Interviewer: What surface does the binder cover on this target, a PRD domain-containing protein from Erysipelothrix?

Designer: The binder, a nanobody, lies across one face of a helix and the loop that follows it, and reaches the end of a neighboring helix. Acidic side chains dot this surface, with small hydrophobic patches between them. All structures and binding effects here are computed predictions, untested by experiment.

Interviewer: The target sequence is: MEERLKVLRENNIIDQDVHDYCLNVYEGIIKREGLDSSAAEVLLTHLAMATQRIRNDDVVNAMDDFILDEIKMFADFERVQVLTTEILTDGVVEFPDSEMQFIWLHLSNVLRENGGDN

The starting nanobody is: QVQLAESGGGLVQAGGSLRLSCAASGRISNFQIMGWFRQAPGKERDFVAGINTRDGSTYYADSVKGRFTITRDNYKNTLYLQMDSLKPEDTAVYYCKGAERDPGTRWVRPVWGQGTLVTVSS

Numbering each chain sequentially, how do the two meet?

Designer: The binder's I33, F47 and Y59 rest on the target helix around T85. Of its three binding loops, CDR3 runs beside the target loop and forms backbone hydrogen bonds to V92 and E94. The binder's R54, K65, K97, R101 and R106 form salt bridges with the target's acids.

Interviewer: How does Y59Q+W107Y compare with the start?

Designer: It is superior by the score and becomes the working design. In CDR2, glutamine 59 touches the target's Q81, V82 and T85 just as tyrosine does, and in CDR3, tyrosine 107 replaces tryptophan against the target's R55. Elsewhere the binder gains packing on target D90, but loses packing on E78 and a hydrogen bond to F95. These contacts don't clearly explain the gain, and neither mutation can be credited alone.

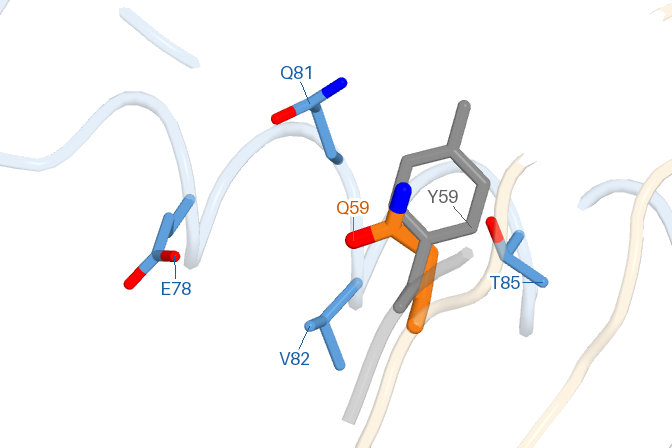
Y59Q beside target E78, Q81, V82 and T85, with the old side chain gray, the new one orange and target residues blue. The close-ups each come from a single predicted structure, whose polar contacts are dashed; some don't hold up in repeat predictions, and the text doesn't count them.

Interviewer: What about V108A, in CDR3?

Designer: That is computed to be highly favorable, and it is carried forward. Alanine keeps the backbone hydrogen bond to target V92 and the packing on V92 and V93, while giving up valine's contacts with G91 and E94. The binder's Q32 regains its hydrogen bond to the backbone of target F95, and its P110 now meets target D90. A smaller side chain probably lets the surrounding loops settle more closely.

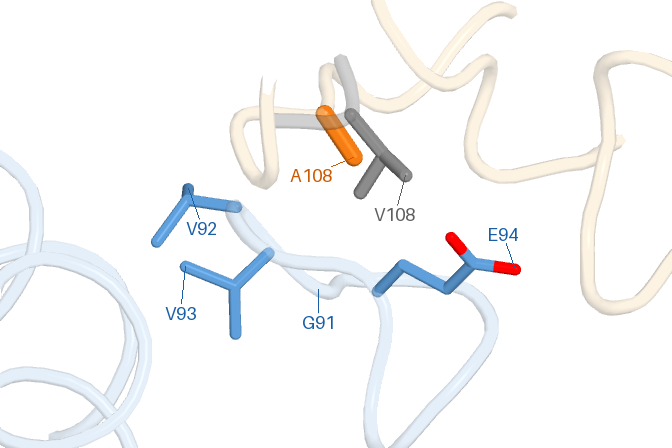
V108A beside target G91, V92, V93 and E94.

Interviewer: And I33R+Y107Q?

Designer: The variant is far inferior by the score, with no reliable bound arrangement. In the working design, I33 of CDR1 lies against the target's T85, L88 and T89, and Y107 against its R55. A long, charged arginine may fit that helix patch poorly, though the loss of the aromatic ring could also contribute.

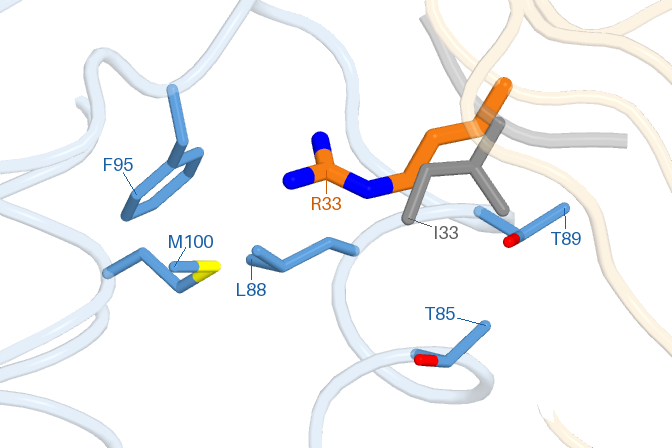
I33R with target T85, L88, T89, F95 and M100.

Interviewer: What happens with I33L+A108P?

Designer: It is computed to be strongly unfavorable, and the binder's placement becomes uncertain. Leucine changes the shape presented to the target helix. Proline lacks an amide hydrogen and restricts the backbone, so it could disrupt the pairing of binder position 108 with target V92. Either mutation might be responsible.

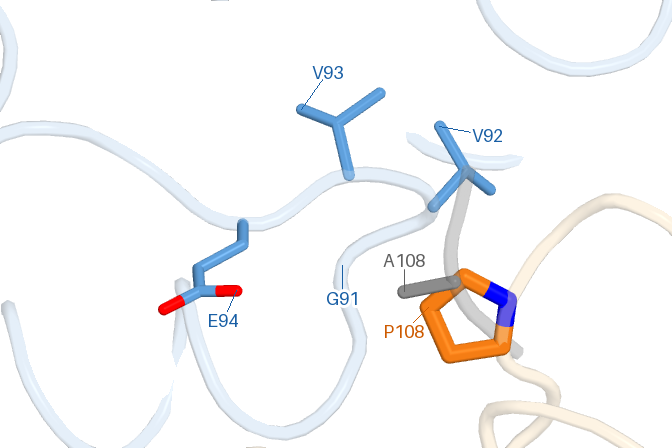
A108P next to target G91, V92, V93 and E94.

Interviewer: How does I33V+Q59Y fare?

Designer: It is about level by the score, so the working design stays. Valine holds on to the target's L88 and T89 but no longer reaches T85. Tyrosine touches only target Q81, where glutamine also covers V82 and T85. Some of this helix packing seems dispensable, unless the two mutations offset each other.

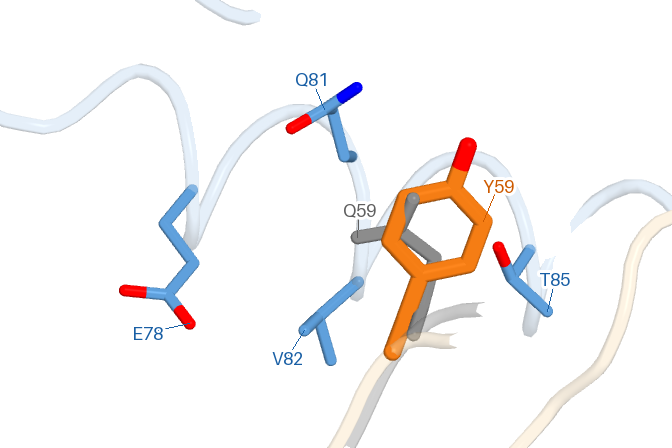
Q59Y alongside target E78, Q81, V82 and T85.

Interviewer: What does I33L+R54Y do?

Designer: By the score, it is much inferior. R54, in the binder's CDR2, makes a salt bridge to target D97 and a hydrogen bond to the F95 backbone; tyrosine exchanges these for a hydrogen bond to target E94. Leucine keeps target L88 and T89 but loses T85. Removing a positive charge beside an acidic loop is a plausible cost, although leucine's share is unknown.

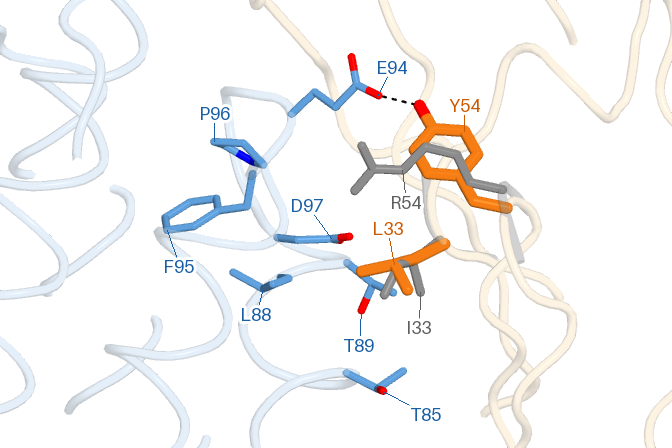
I33L+R54Y with target T85, L88, T89, E94, F95 and D97.

Interviewer: And Q59Y+Y107R?

Designer: The pair is computed to be roughly neutral and is not adopted. Tyrosine 59 again touches only target Q81. Arginine 107 replaces packing on target R55 with a positive charge close to it, while the binder's A99 gains contact with target G91. Like charges should repel, so the contacts don't fully explain the tolerance.

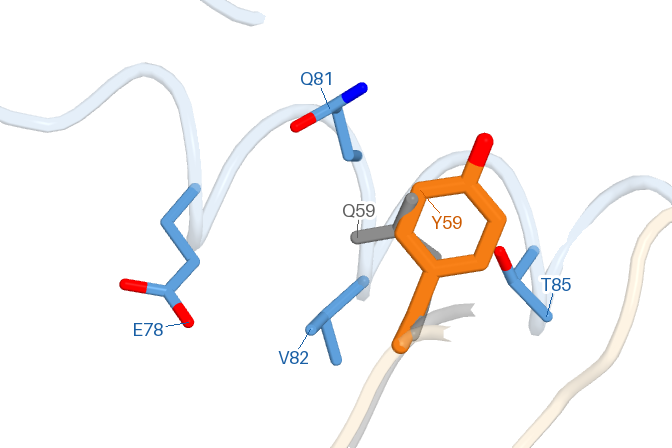
Q59Y near target E78, Q81, V82 and T85.

Interviewer: What about R106Y on its own?

Designer: It is inferior by the score. Tyrosine preserves this CDR3 position's packing on target I54 and D57 and its backbone hydrogen bond with E94, but cannot form the salt bridge to D57. That charge pair is the likely loss, and a new contact between binder F37 and target E86 doesn't make up for it.

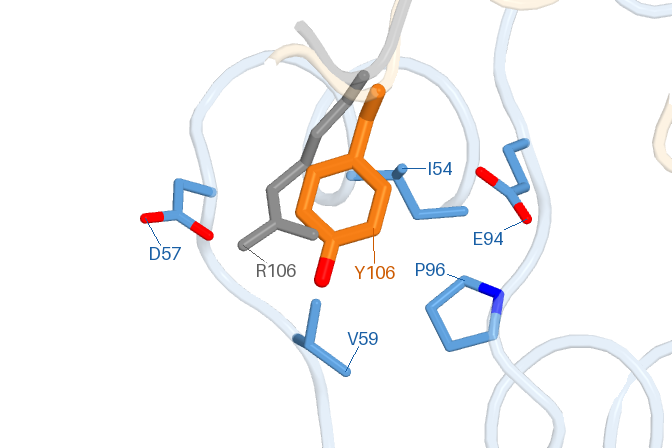
R106Y among target I54, D57, V59, E94 and P96.

Interviewer: How does Q32T+R106S come out?

Designer: It is computed to be very unfavorable. Serine gains a hydrogen bond to the backbone of target I54 but gives up the D57 salt bridge. In CDR1, threonine still touches target E94 but loses both packing and hydrogen bonding to F95. The binder's P110 also leaves target D90. Both new side chains may be too short to reach the old partners.

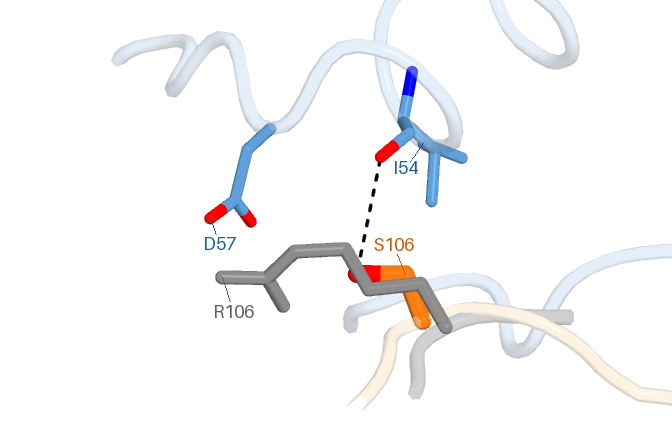
R106S beside target I54 and D57.

Interviewer: And R54K+R106E?

Designer: That variant is far inferior by the score. Glutamate 106 puts a negative charge beside target D57, turning an attraction into a likely repulsion. Lysine 54 stays positive, yet only grazes target D97 and loses the hydrogen bond to F95. Charge alone apparently doesn't reproduce the contacts of arginine's longer, forked side chain.

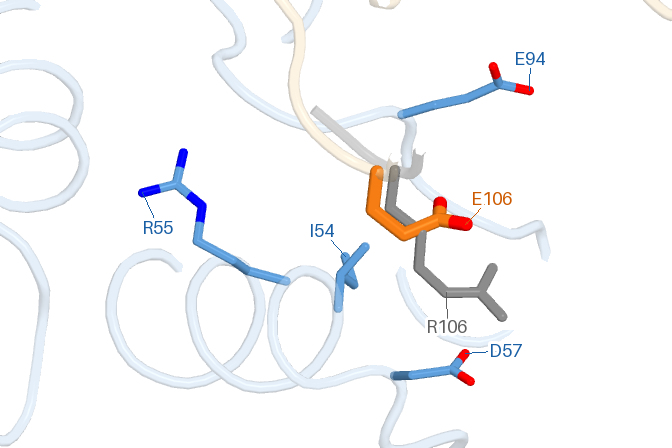
R106E with target I54, R55, D57 and E94.

Interviewer: What is the result for K97Q+R106Y?

Designer: It is computed to be strongly unfavorable, and no dependable complex emerges. The binder's K97, at the base of CDR3, normally touches target T89 and forms a salt bridge with D90. Since R106Y alone costs less and leaves the binder in place, neutralizing K97 seems to add real harm, at least when the bridge to target D57 is also gone.

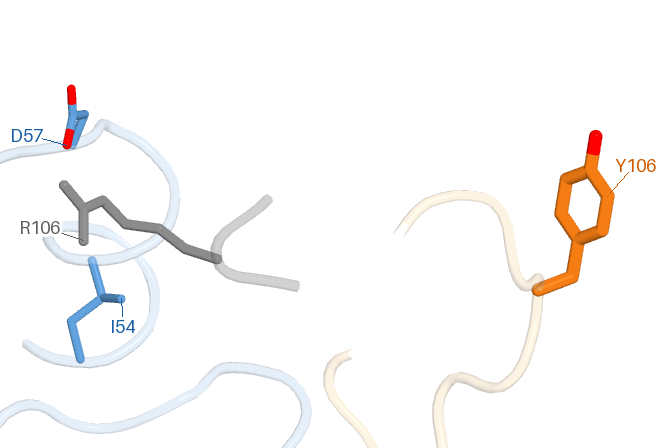
R106Y, overlaid on the working design's pose, near target I54 and D57.

Interviewer: What about R54F+P110A?

Designer: It is greatly inferior by the score, and the model cannot place it with confidence. Phenylalanine can supply neither of arginine's polar links to target F95 and D97. Alanine removes a proline that rests on target D90 and may stiffen CDR3. The two effects can't be separated here.

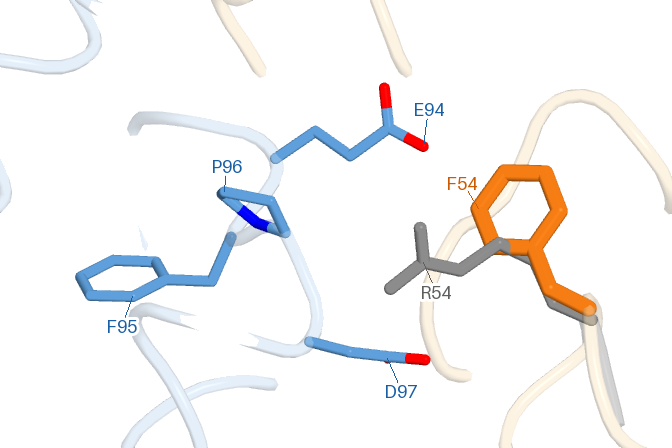
R54F beside target E94, F95, P96 and D97.

Interviewer: How does A99R+P110S do?

Designer: These CDR3 mutations are computed to be highly unfavorable, leaving the bound geometry unresolved. The binder's A99 only brushes target L88, T89 and G91, but the space there may be too small for arginine. Serine also takes away the proline ring that meets target D90.

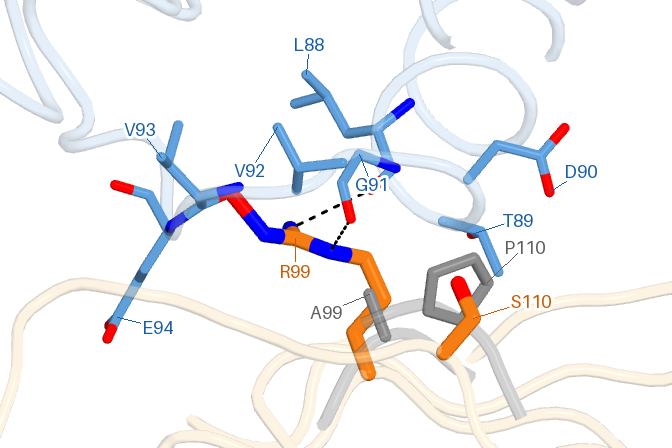
A99R+P110S along the target stretch from L88 to E94.

Interviewer: And Q32F+K97H?

Designer: By the score it is essentially unchanged, and the working design stands. Phenylalanine loses the contacts with target F95 but lies against V93 and E94. Histidine keeps the packing on target T89 and D90, and replaces the salt bridge with hydrogen bonds to D90 and the T89 backbone. The new contacts may compensate for the old, so a salt bridge here doesn't look indispensable.

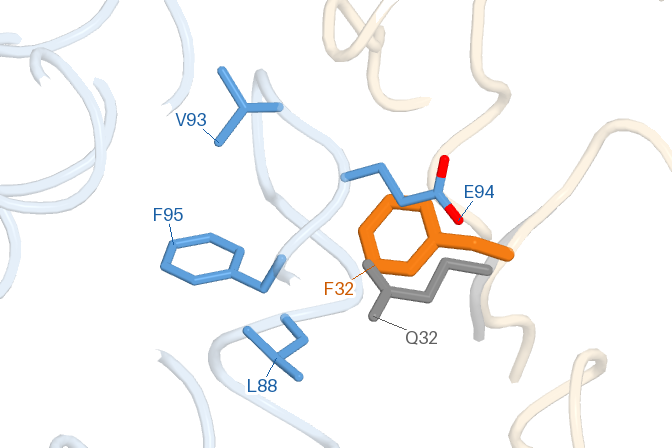
Q32F among target L88, V93, E94 and F95.

Interviewer: What happens with Q32K+P110Y?

Designer: The variant is much inferior by the score and has no trustworthy docked position. Lysine may fail to reproduce glutamine's fit against target F95, and tyrosine may be too bulky beside target D90. Each replacement of the binder's P110 so far fares badly, but always alongside another mutation.

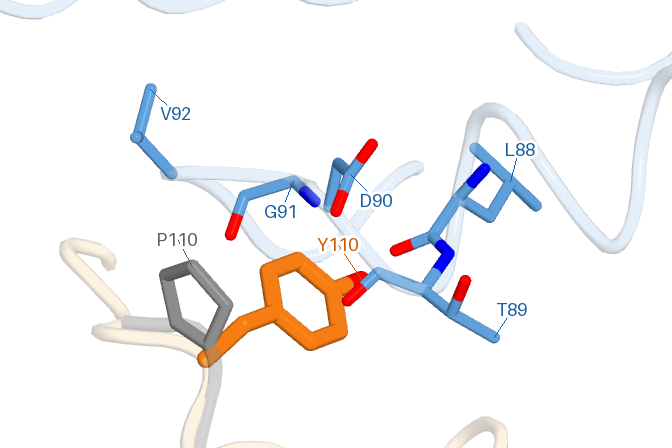
P110Y, overlaid on the working design's pose, near target L88, T89, D90, G91 and V92.

Interviewer: What about I33T+G98H?

Designer: It is computed to be very unfavorable, with the binder's position again in doubt. Threonine brings a polar hydroxyl to the patch around target L88. The binder's G98, in CDR3, lies just within reach of target T89, and a histidine ring there could crowd the interface or distort the loop.

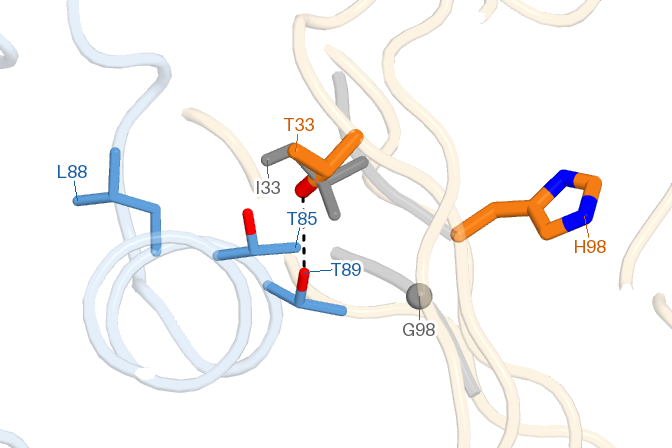
I33T+G98H beside target T85, L88 and T89.

Interviewer: How does I33V+A99P compare?

Designer: It is superior by the score, and both mutations enter the working design. Valine retains target L88 and T89 while releasing T85. Proline sits against target T89 and G91, which alanine scarcely reaches. Its ring may fill a small gap and steady CDR3, but neither mutation appears alone, so the gain belongs to the pair.

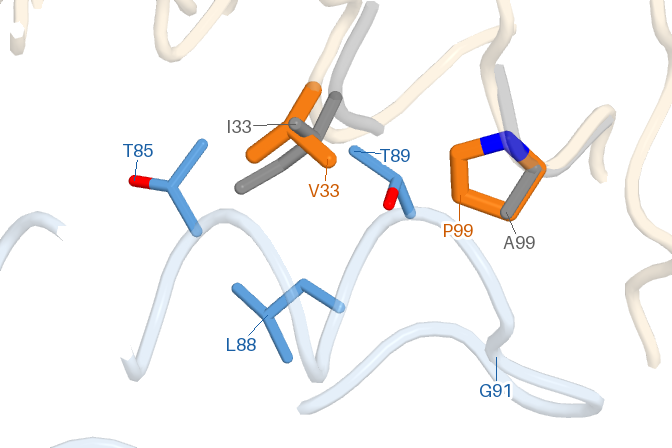
I33V+A99P with target T85, L88, T89 and G91.

Interviewer: And Q59Y+E100P?

Designer: That is computed to be strongly unfavorable and is not kept. Tyrosine adds target T85 to the contacts with Q81 and V82, and binder position 100 has no consistent target contact before or after. Yet farther along CDR3, R101 loses its packing on target E94, and R106 loses both its packing on target I54 and its backbone hydrogen bond with E94. Because Q59Y appears in neutral variants, a loop distorted by proline is the likelier cause.

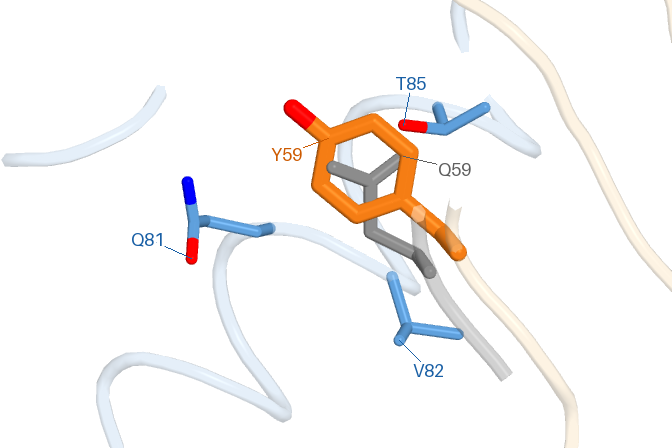
Q59Y against target Q81, V82 and T85.

Interviewer: Which design is best overall?

Designer: The one carrying I33V+Y59Q+A99P+W107Y+V108A. It is far superior to the start by the score, and its interface is predicted with confidence.

Its sequence is: QVQLAESGGGLVQAGGSLRLSCAASGRISNFQVMGWFRQAPGKERDFVAGINTRDGSTQYADSVKGRFTITRDNYKNTLYLQMDSLKPEDTAVYYCKGPERDPGTRYARPVWGQGTLVTVSS

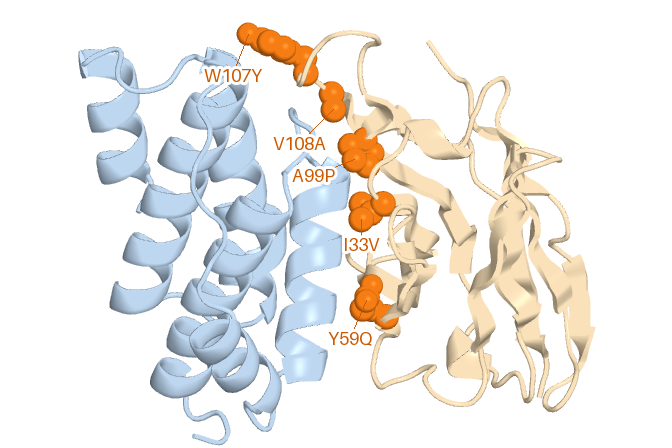
The whole final complex, with the target pale blue, the binder pale orange and the side chains that differ from the start as orange spheres.

Interviewer: So what does this target want from a binder?

Designer: The predictions favor compact side chains where the target helix runs into its loop: valine at binder position 33 against L88 and T89, proline at 99 against T89 and G91, and, most clearly, alanine at 108 beside V92 and V93. The binder's F37, F47 and Q59 cover the helix, while its backbone at 106 and 108 pairs with the target loop.

Around that center, they favor positive or hydrogen-bonding partners for the target's acids. The best-supported is binder R106 with target D57, joined by K65 with E78, K97 with D90 and R101 with E94. They also favor keeping the binder's R54 and P110, although that evidence comes from paired mutations and R54 is not among the final design's main contacts. Binder positions 59 and 107 allow some variety, and 32 and 97 accept phenylalanine and histidine together.

The predictions argue against an acid facing target D57, polar or charged residues at binder position 33, bulk at 98 or 99, and proline at 100 or 108, where it may disturb the backbone pairing between CDR3 and the target.